The target is the VirK protein of Phyllobacterium, or possibly one domain of it. The binding site spans several β-strands and their adjoining loops, where hydrophobic patches lie among polar and charged side chains.

Target sequence: MLRILSTPILATALFSLIGSAKAATASQFDELHDRLLAGIPTVSVSHLDKCSQSAGKVPLATMPTGGFPIRDFMILPEPKPQIAYANQHLTVMPDGTPVLELVQYRITPNDVATITARRLSPTTYMQLSNPMIFECPLGAGLQFRPQTRNIPAIDGADK

Starting minibinder, 64 residues: RRRRFFLLFFDDDDDFFFIPDDNLSKLLKIARNLAKSYLKENGSGKRVTIFIRFDDDDGFFIFS

In silico complex, binder last:
């Protein structure tokens, strides 16, 4: 009885199993969560043609465009963990109307993002149309890349 | 020292939005317009909870 006091046997077995399981189960939500909290510059890249649109029916030829670095974010804890961030930019609709585009991102642990795009008056901030809402699988409709191009140009030149 | 403001928008459908901006007056107008639009679209009996926060401290505004 006392000879099996080597309780580390269980820890050793768990150690081996955990190593394998961890490699197989990392979610993109967990990766994004850890990267953002570690302060790693991260670029958000959307591909709305790979999302399903659940509200608003506006042709998507120009919406939203490209990737951007995530500057400010919020992480909500239990009971419903989420990662949230947003992007804004001034643009002009095809008819010449200036608009403030506000795009909001909400990501959940099931690796789905909800992207809500709003067009606001740049002067009154009133909504000019109903919002468009997309459900985007992570990895397809919404991707995260390290902000790279690591330019180690810092030679004591204070910026 | 530019203050950074954060609009948090919660509705009765468990939707949550986070909007950062440097301009408090802009965020207040956005918050008012979003709440107005939500309540108009979803009818009476629905609620919206809105917070505005900033780096150093608290500026809370609640709309319903």

All structures and binding effects described here are computational predictions, not laboratory measurements.

In the starting complex, binder strand 2 lies along the site, with F16 and F18 against target M74 and A84, and I19 against target L102 and Q104. Strand 1 and the preceding loop reach target R71, D72 and M74, while helix 1 covers the region around target Y125. Residues numbered above 64 always belong to the target. Each design mutates the template, meaning the best binder so far, and is compared with it.

## Design 1: D21T

D21T is predicted to bind worse than the starting template and is not kept. Binder D21, in strand 2, hydrogen-bonds to target Q88. Threonine is uncharged and β-branched and may be a poorer partner for that amide, but the mutant complex is too uncertain to confirm this.

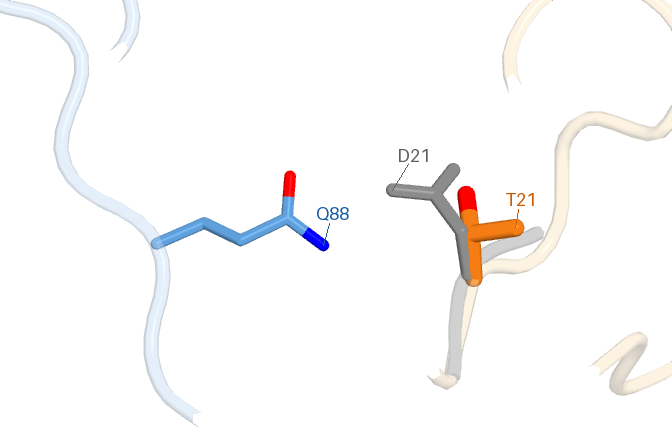
D21T beside target Q88, with the old side chain in gray, the new one in orange and target residues in blue. These views use one predicted model apiece and draw its polar contacts as dashes; the text counts only contacts that most of the models share.

## Design 2: F51K

With F51K, predicted affinity increases, and this design becomes the template. Position 51 lies in binder strand 3, where neither phenylalanine nor lysine touches the target consistently. The contacts therefore do not explain the gain.

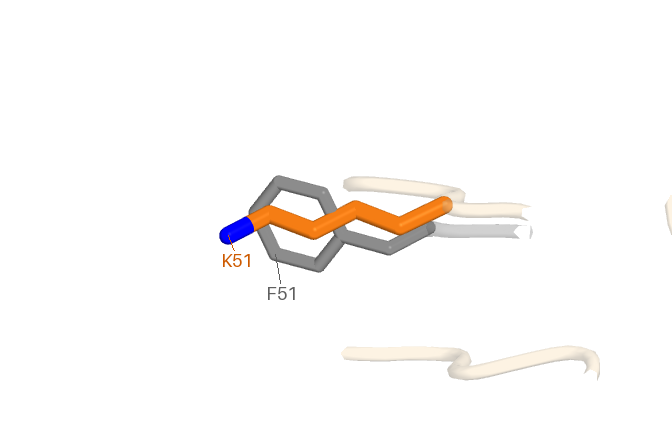
F51K, with no target residue near enough to be drawn.

## Design 3: F16L

F16L is predicted to bind far better, so the template now carries F51K+F16L. In strand 2, phenylalanine rests against target M74, L76, Q82, A84 and R106. Leucine keeps the hydrophobic partners M74, L76 and A84, leaves R106 and forms a backbone hydrogen bond with Q82.

Nearby, binder D13 and D14 gain backbone hydrogen bonds to target K80 and Q82, respectively, and binder F10 reaches target L76, although binder R4 leaves target R71. The smaller side chain plausibly lets the strand settle closer while still covering the nonpolar patch.

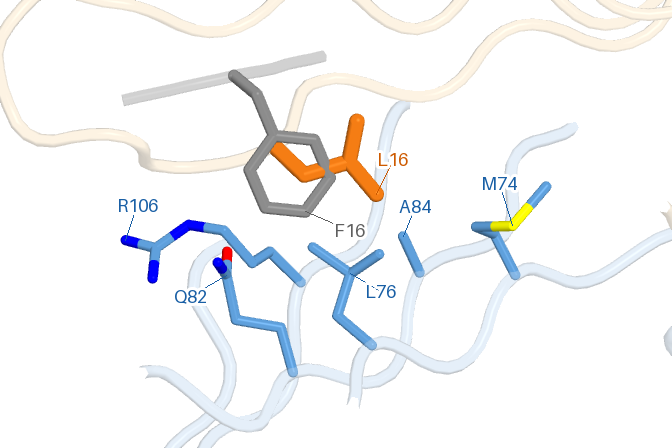
F16L among target M74, L76, Q82, A84 and R106.

## Design 4: I19L

Predicted affinity decreases with I19L, and the template stays. Isoleucine in strand 2 touches target L102 and Q104, whereas leucine retains only L102. Binder F17 also loses target T116. The two side chains are isomers, so the position of the branch probably matters here.

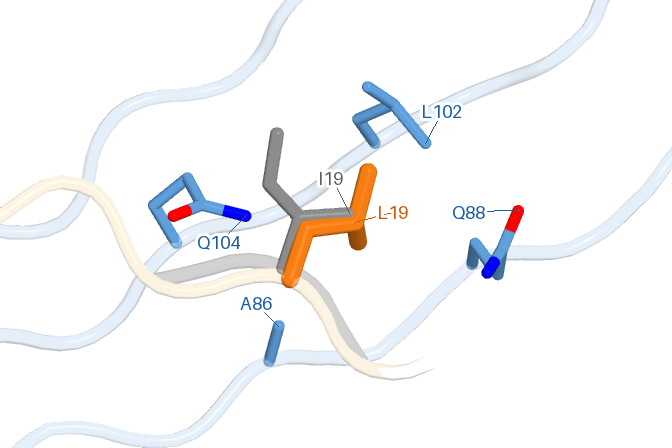
I19L with target A86, Q88, L102 and Q104.

## Design 5: F18S

F18S is predicted to bind much worse and is discarded. The strand 2 phenylalanine spreads across target D72, F73, M74, A84 and Y85. A small, polar serine is unlikely to cover that surface, though the mutant has no reliably modelled placement to inspect.

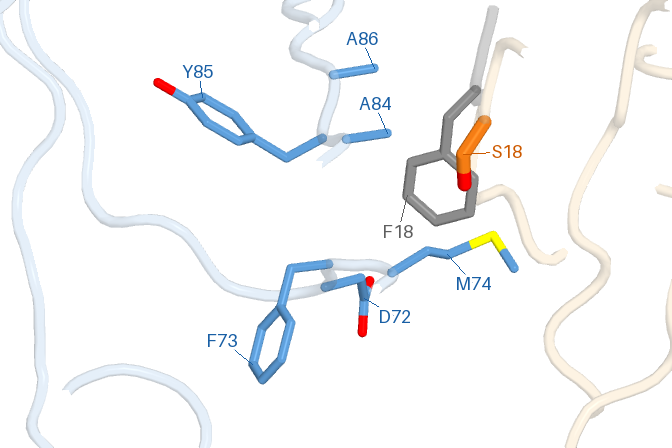
F18S with target D72, F73, M74, A84, Y85 and A86.

## Design 6: D15G

D15G causes a large decrease in predicted affinity and is not retained. The strand 2 aspartate forms salt bridges with target K80 and R106, while glycine only grazes R106. The backbone hydrogen bonds from binder D13, D14 and L16 disappear as well.

Binder D14 now pairs with target K80, and binder F17 reaches target R118, apparently without compensating. Lost charge and a more flexible backbone may both contribute.

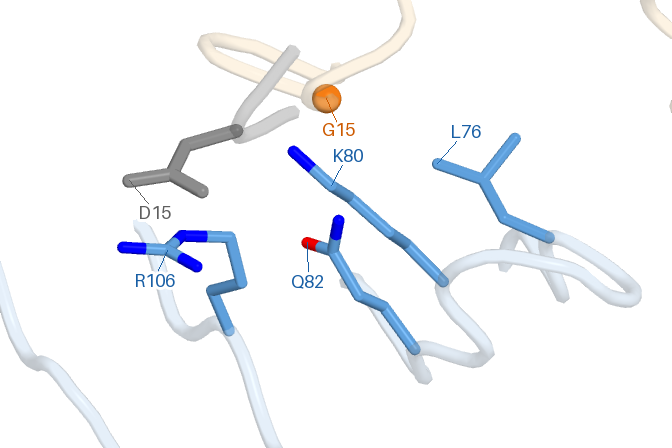
D15G near target L76, K80, Q82 and R106.

## Design 7: F17E

The F17E design is predicted to bind far worse, leaving the template unchanged. Phenylalanine in strand 2 lies against target Q104 and T116. Glutamate instead hydrogen-bonds to Q104 and forms a salt bridge with target R118. These polar interactions probably fail to repay the lost ring packing and the cost of stripping water from a carboxylate.

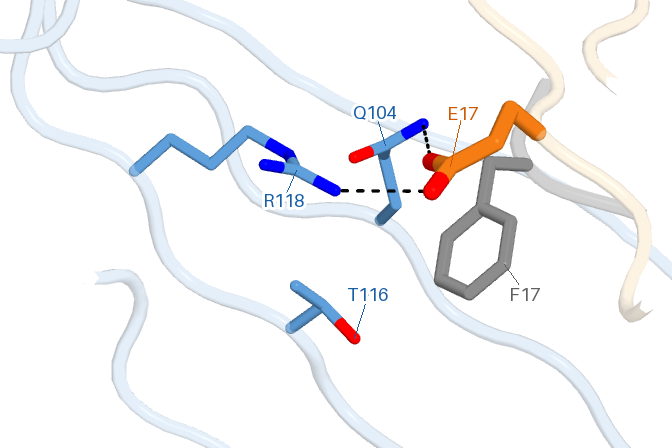
F17E with target Q104, T116 and R118.

## Design 8: R4Y

Predicted affinity decreases sharply with R4Y, which is rejected. The binder's loop arginine forms a salt bridge with target D72, but tyrosine finds no lasting partner. In strand 1, F6, L8 and F10 lose target D72, M74 and L76, respectively. Binder R3 takes over the salt bridge and binder L7 meets M74, suggesting that the segment slips into a less favorable alignment.

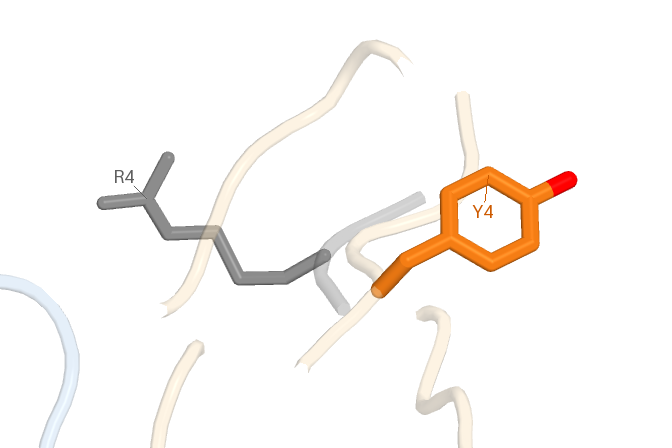
R4Y, with the old binder superimposed on the new pose and no target residue close enough to draw.

## Design 9: D13A

D13A is predicted to bind much worse and is dropped. This binder loop position keeps its backbone hydrogen bond to target K80. Farther away, binder F17 loses target T116, and binder P20 loses its backbone hydrogen bond to target Q88. The local contacts do not explain the result, though aspartate may help shape the loop leading into strand 2.

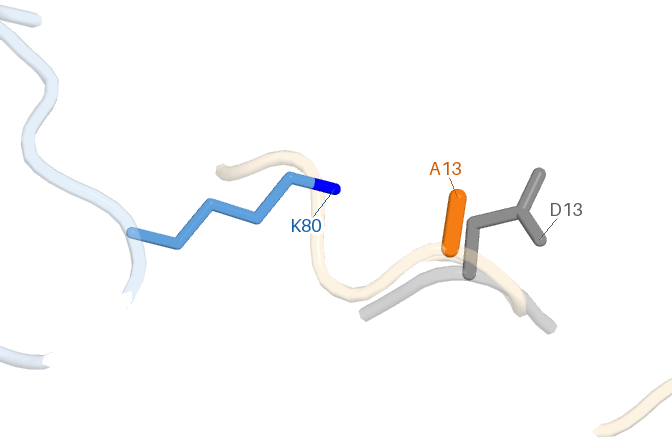
D13A beside target K80.

## Design 10: I62E

I62E leaves predicted affinity essentially unchanged and is not adopted. Neither residue at this binder loop position makes persistent contact with the target, which may be why such a different side chain is tolerated.

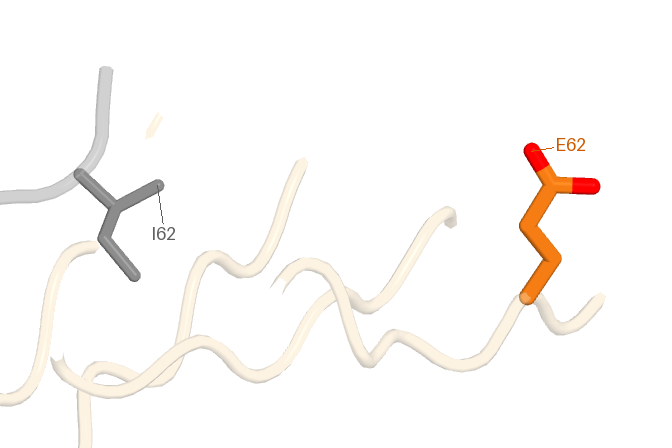
I62E, with the old binder overlaid on the new pose and no target residue within drawing range.

## Design 11: L34I

With L34I, the design is predicted to bind far worse, so leucine stays. Both side chains contact target R118 from helix 1. Elsewhere, binder L16 gains packing against target Q82, but binder F6 and F10 lose target D72 and L76, and binder D14 loses its backbone hydrogen bond to Q82. β-Branched residues suit helices less well than leucine, so isoleucine may act indirectly through the binder's fold.

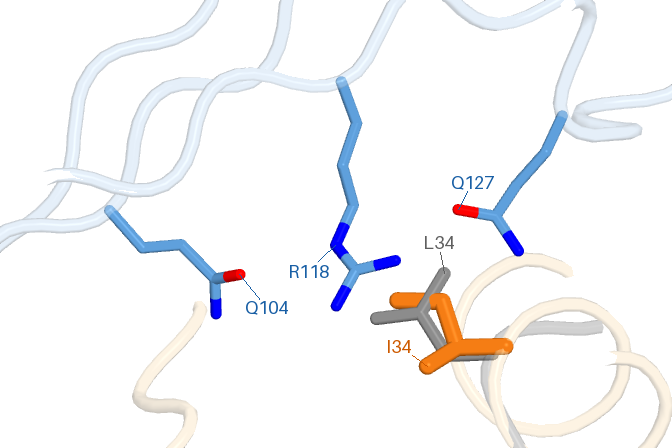
L34I with target Q104, R118 and Q127.

## Design 12: K26I

K26I greatly decreases predicted affinity and is set aside. The helix 1 lysine hydrogen-bonds to target Q88 and leans against target Y125. An isoleucine side chain cannot donate that bond, a plausible cause, although the mutant's position on the target is uncertain.

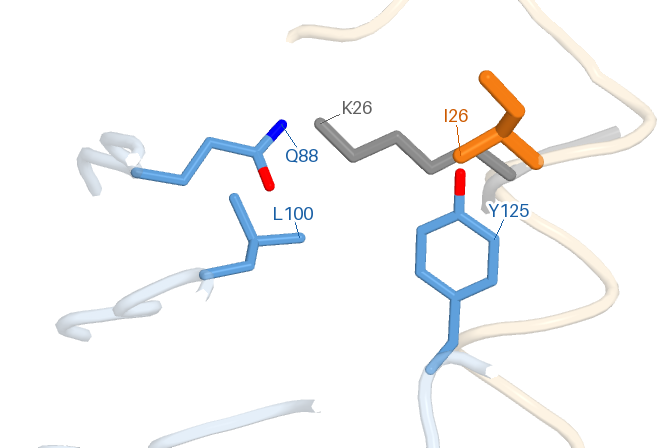
K26I near target Q88, L100 and Y125.

## Design 13: R4V

R4V is predicted to bind much worse, and the template keeps arginine. The short, neutral valine only brushes target D72, with no salt bridge from this loop position. Together with R4Y, this suggests a need for positive charge and reach.

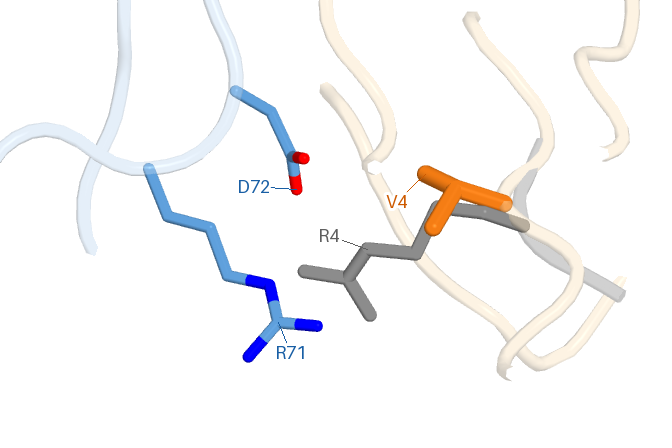
R4V beside target R71 and D72.

## Design 14: L16H

A large decrease in predicted affinity follows L16H, which is not kept. Of leucine's hydrophobic partners on the target, histidine retains L76 but loses M74 and A84. It hydrogen-bonds to target Q82, and binder F63 reaches M74. However, binder D14 loses its backbone bond to Q82, and binder D15 its salt bridge to target K80. A polar ring appears to seat strand 2 poorly.

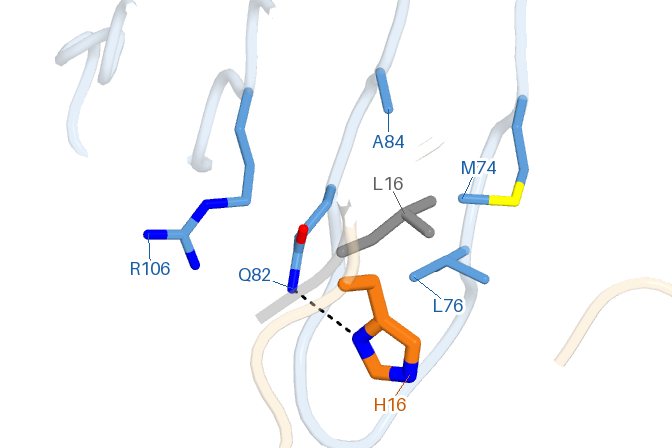
L16H among target M74, L76, Q82, A84 and R106.

## Design 15: L16K

L16K is predicted to bind far worse, so leucine remains. Lysine touches only target L76, giving up M74, A84 and the backbone bond to Q82. Binder F10 loses L76, D14 its bond to Q82, and D15 its salt bridge to target K80. A positive charge probably fits badly on a hydrophobic patch bordered by target K80 and R106.

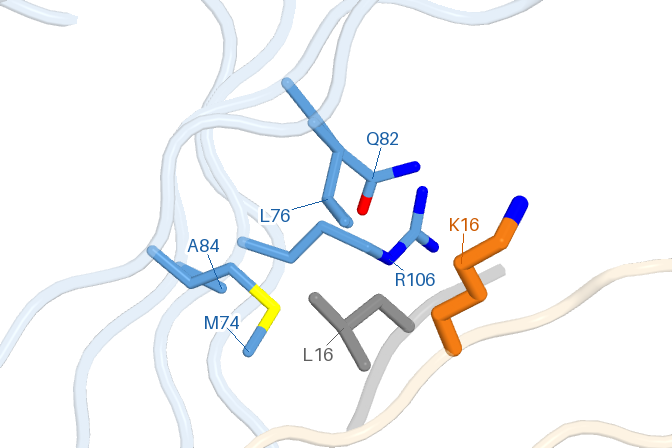
L16K among target M74, L76, Q82, A84 and R106.

## Design 16: P20H

Predicted affinity decreases steeply with P20H, and the template is retained. Histidine preserves proline's packing against target D72 and backbone hydrogen bond to target Q88, and adds a hydrogen bond to D72. Yet binder F10 and D15 lose packing against target L76 and R106, and binder D14 loses its backbone bond to target Q82. Proline's rigidity may hold strand 2 in a shape that supports these distant contacts.

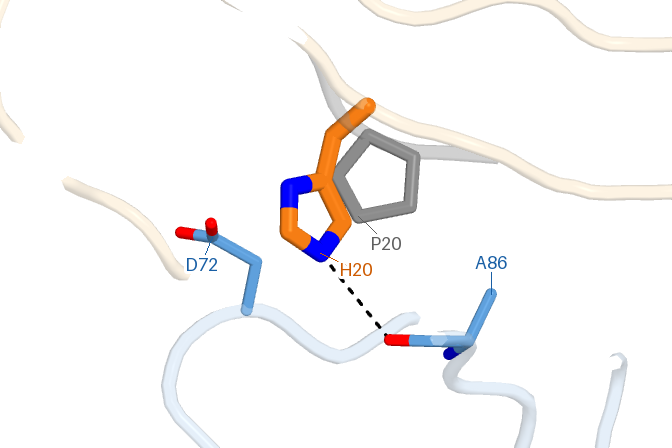
P20H with target D72 and A86.

## Design 17: I30M

I30M is predicted to bind about as well as the template and is not carried forward. Isoleucine in helix 1 contacts target L120 and Y125, whereas methionine keeps only Y125. Binder I19 also loses target Q104. These losses seem tolerable, which cautions against attributing the I19L result to Q104 alone.

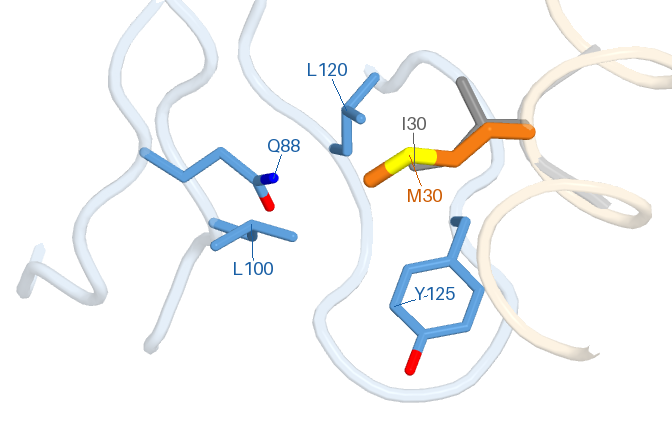
I30M with target Q88, L100, L120 and Y125.

## Final design and target preferences

The best design carries F51K+F16L. It is predicted to bind far better than the starting binder, and its interface is modelled with confidence.

Final sequence: RRRRFFLLFFDDDDDLFFIPDDNLSKLLKIARNLAKSYLKENGSGKRVTIKIRFDDDDGFFIFS

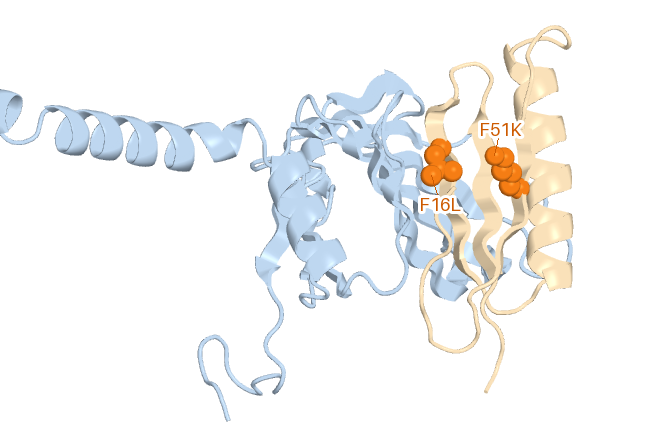
The final complex, with the target in pale blue, the binder in pale orange and the mutated side chains L16 and K51 as orange spheres.

The predictions favor an interface centered on binder strand 2. At position 16, a compact aliphatic leucine suits target M74, L76 and A84 better than phenylalanine, histidine or lysine. Aromatic F17 and F18, β-branched I19 and rigid P20 are each preferred to the replacement tried.

Around this core, the predictions favor complementary polar groups: binder R4 for target D72, binder D15 for target K80 and R106, and, with less structural certainty, binder D21 and K26 for target Q88. Binder D13, L34 and K51 are also preferred, perhaps for indirect reasons, while positions 30 and 62 tolerate methionine and glutamate, respectively.

The predictions disfavor polar residues in the hydrophobic core, removal of paired charges and β-branching at position 34. A new hydrogen bond or salt bridge is not expected to help when existing packing or backbone bonds are lost with it.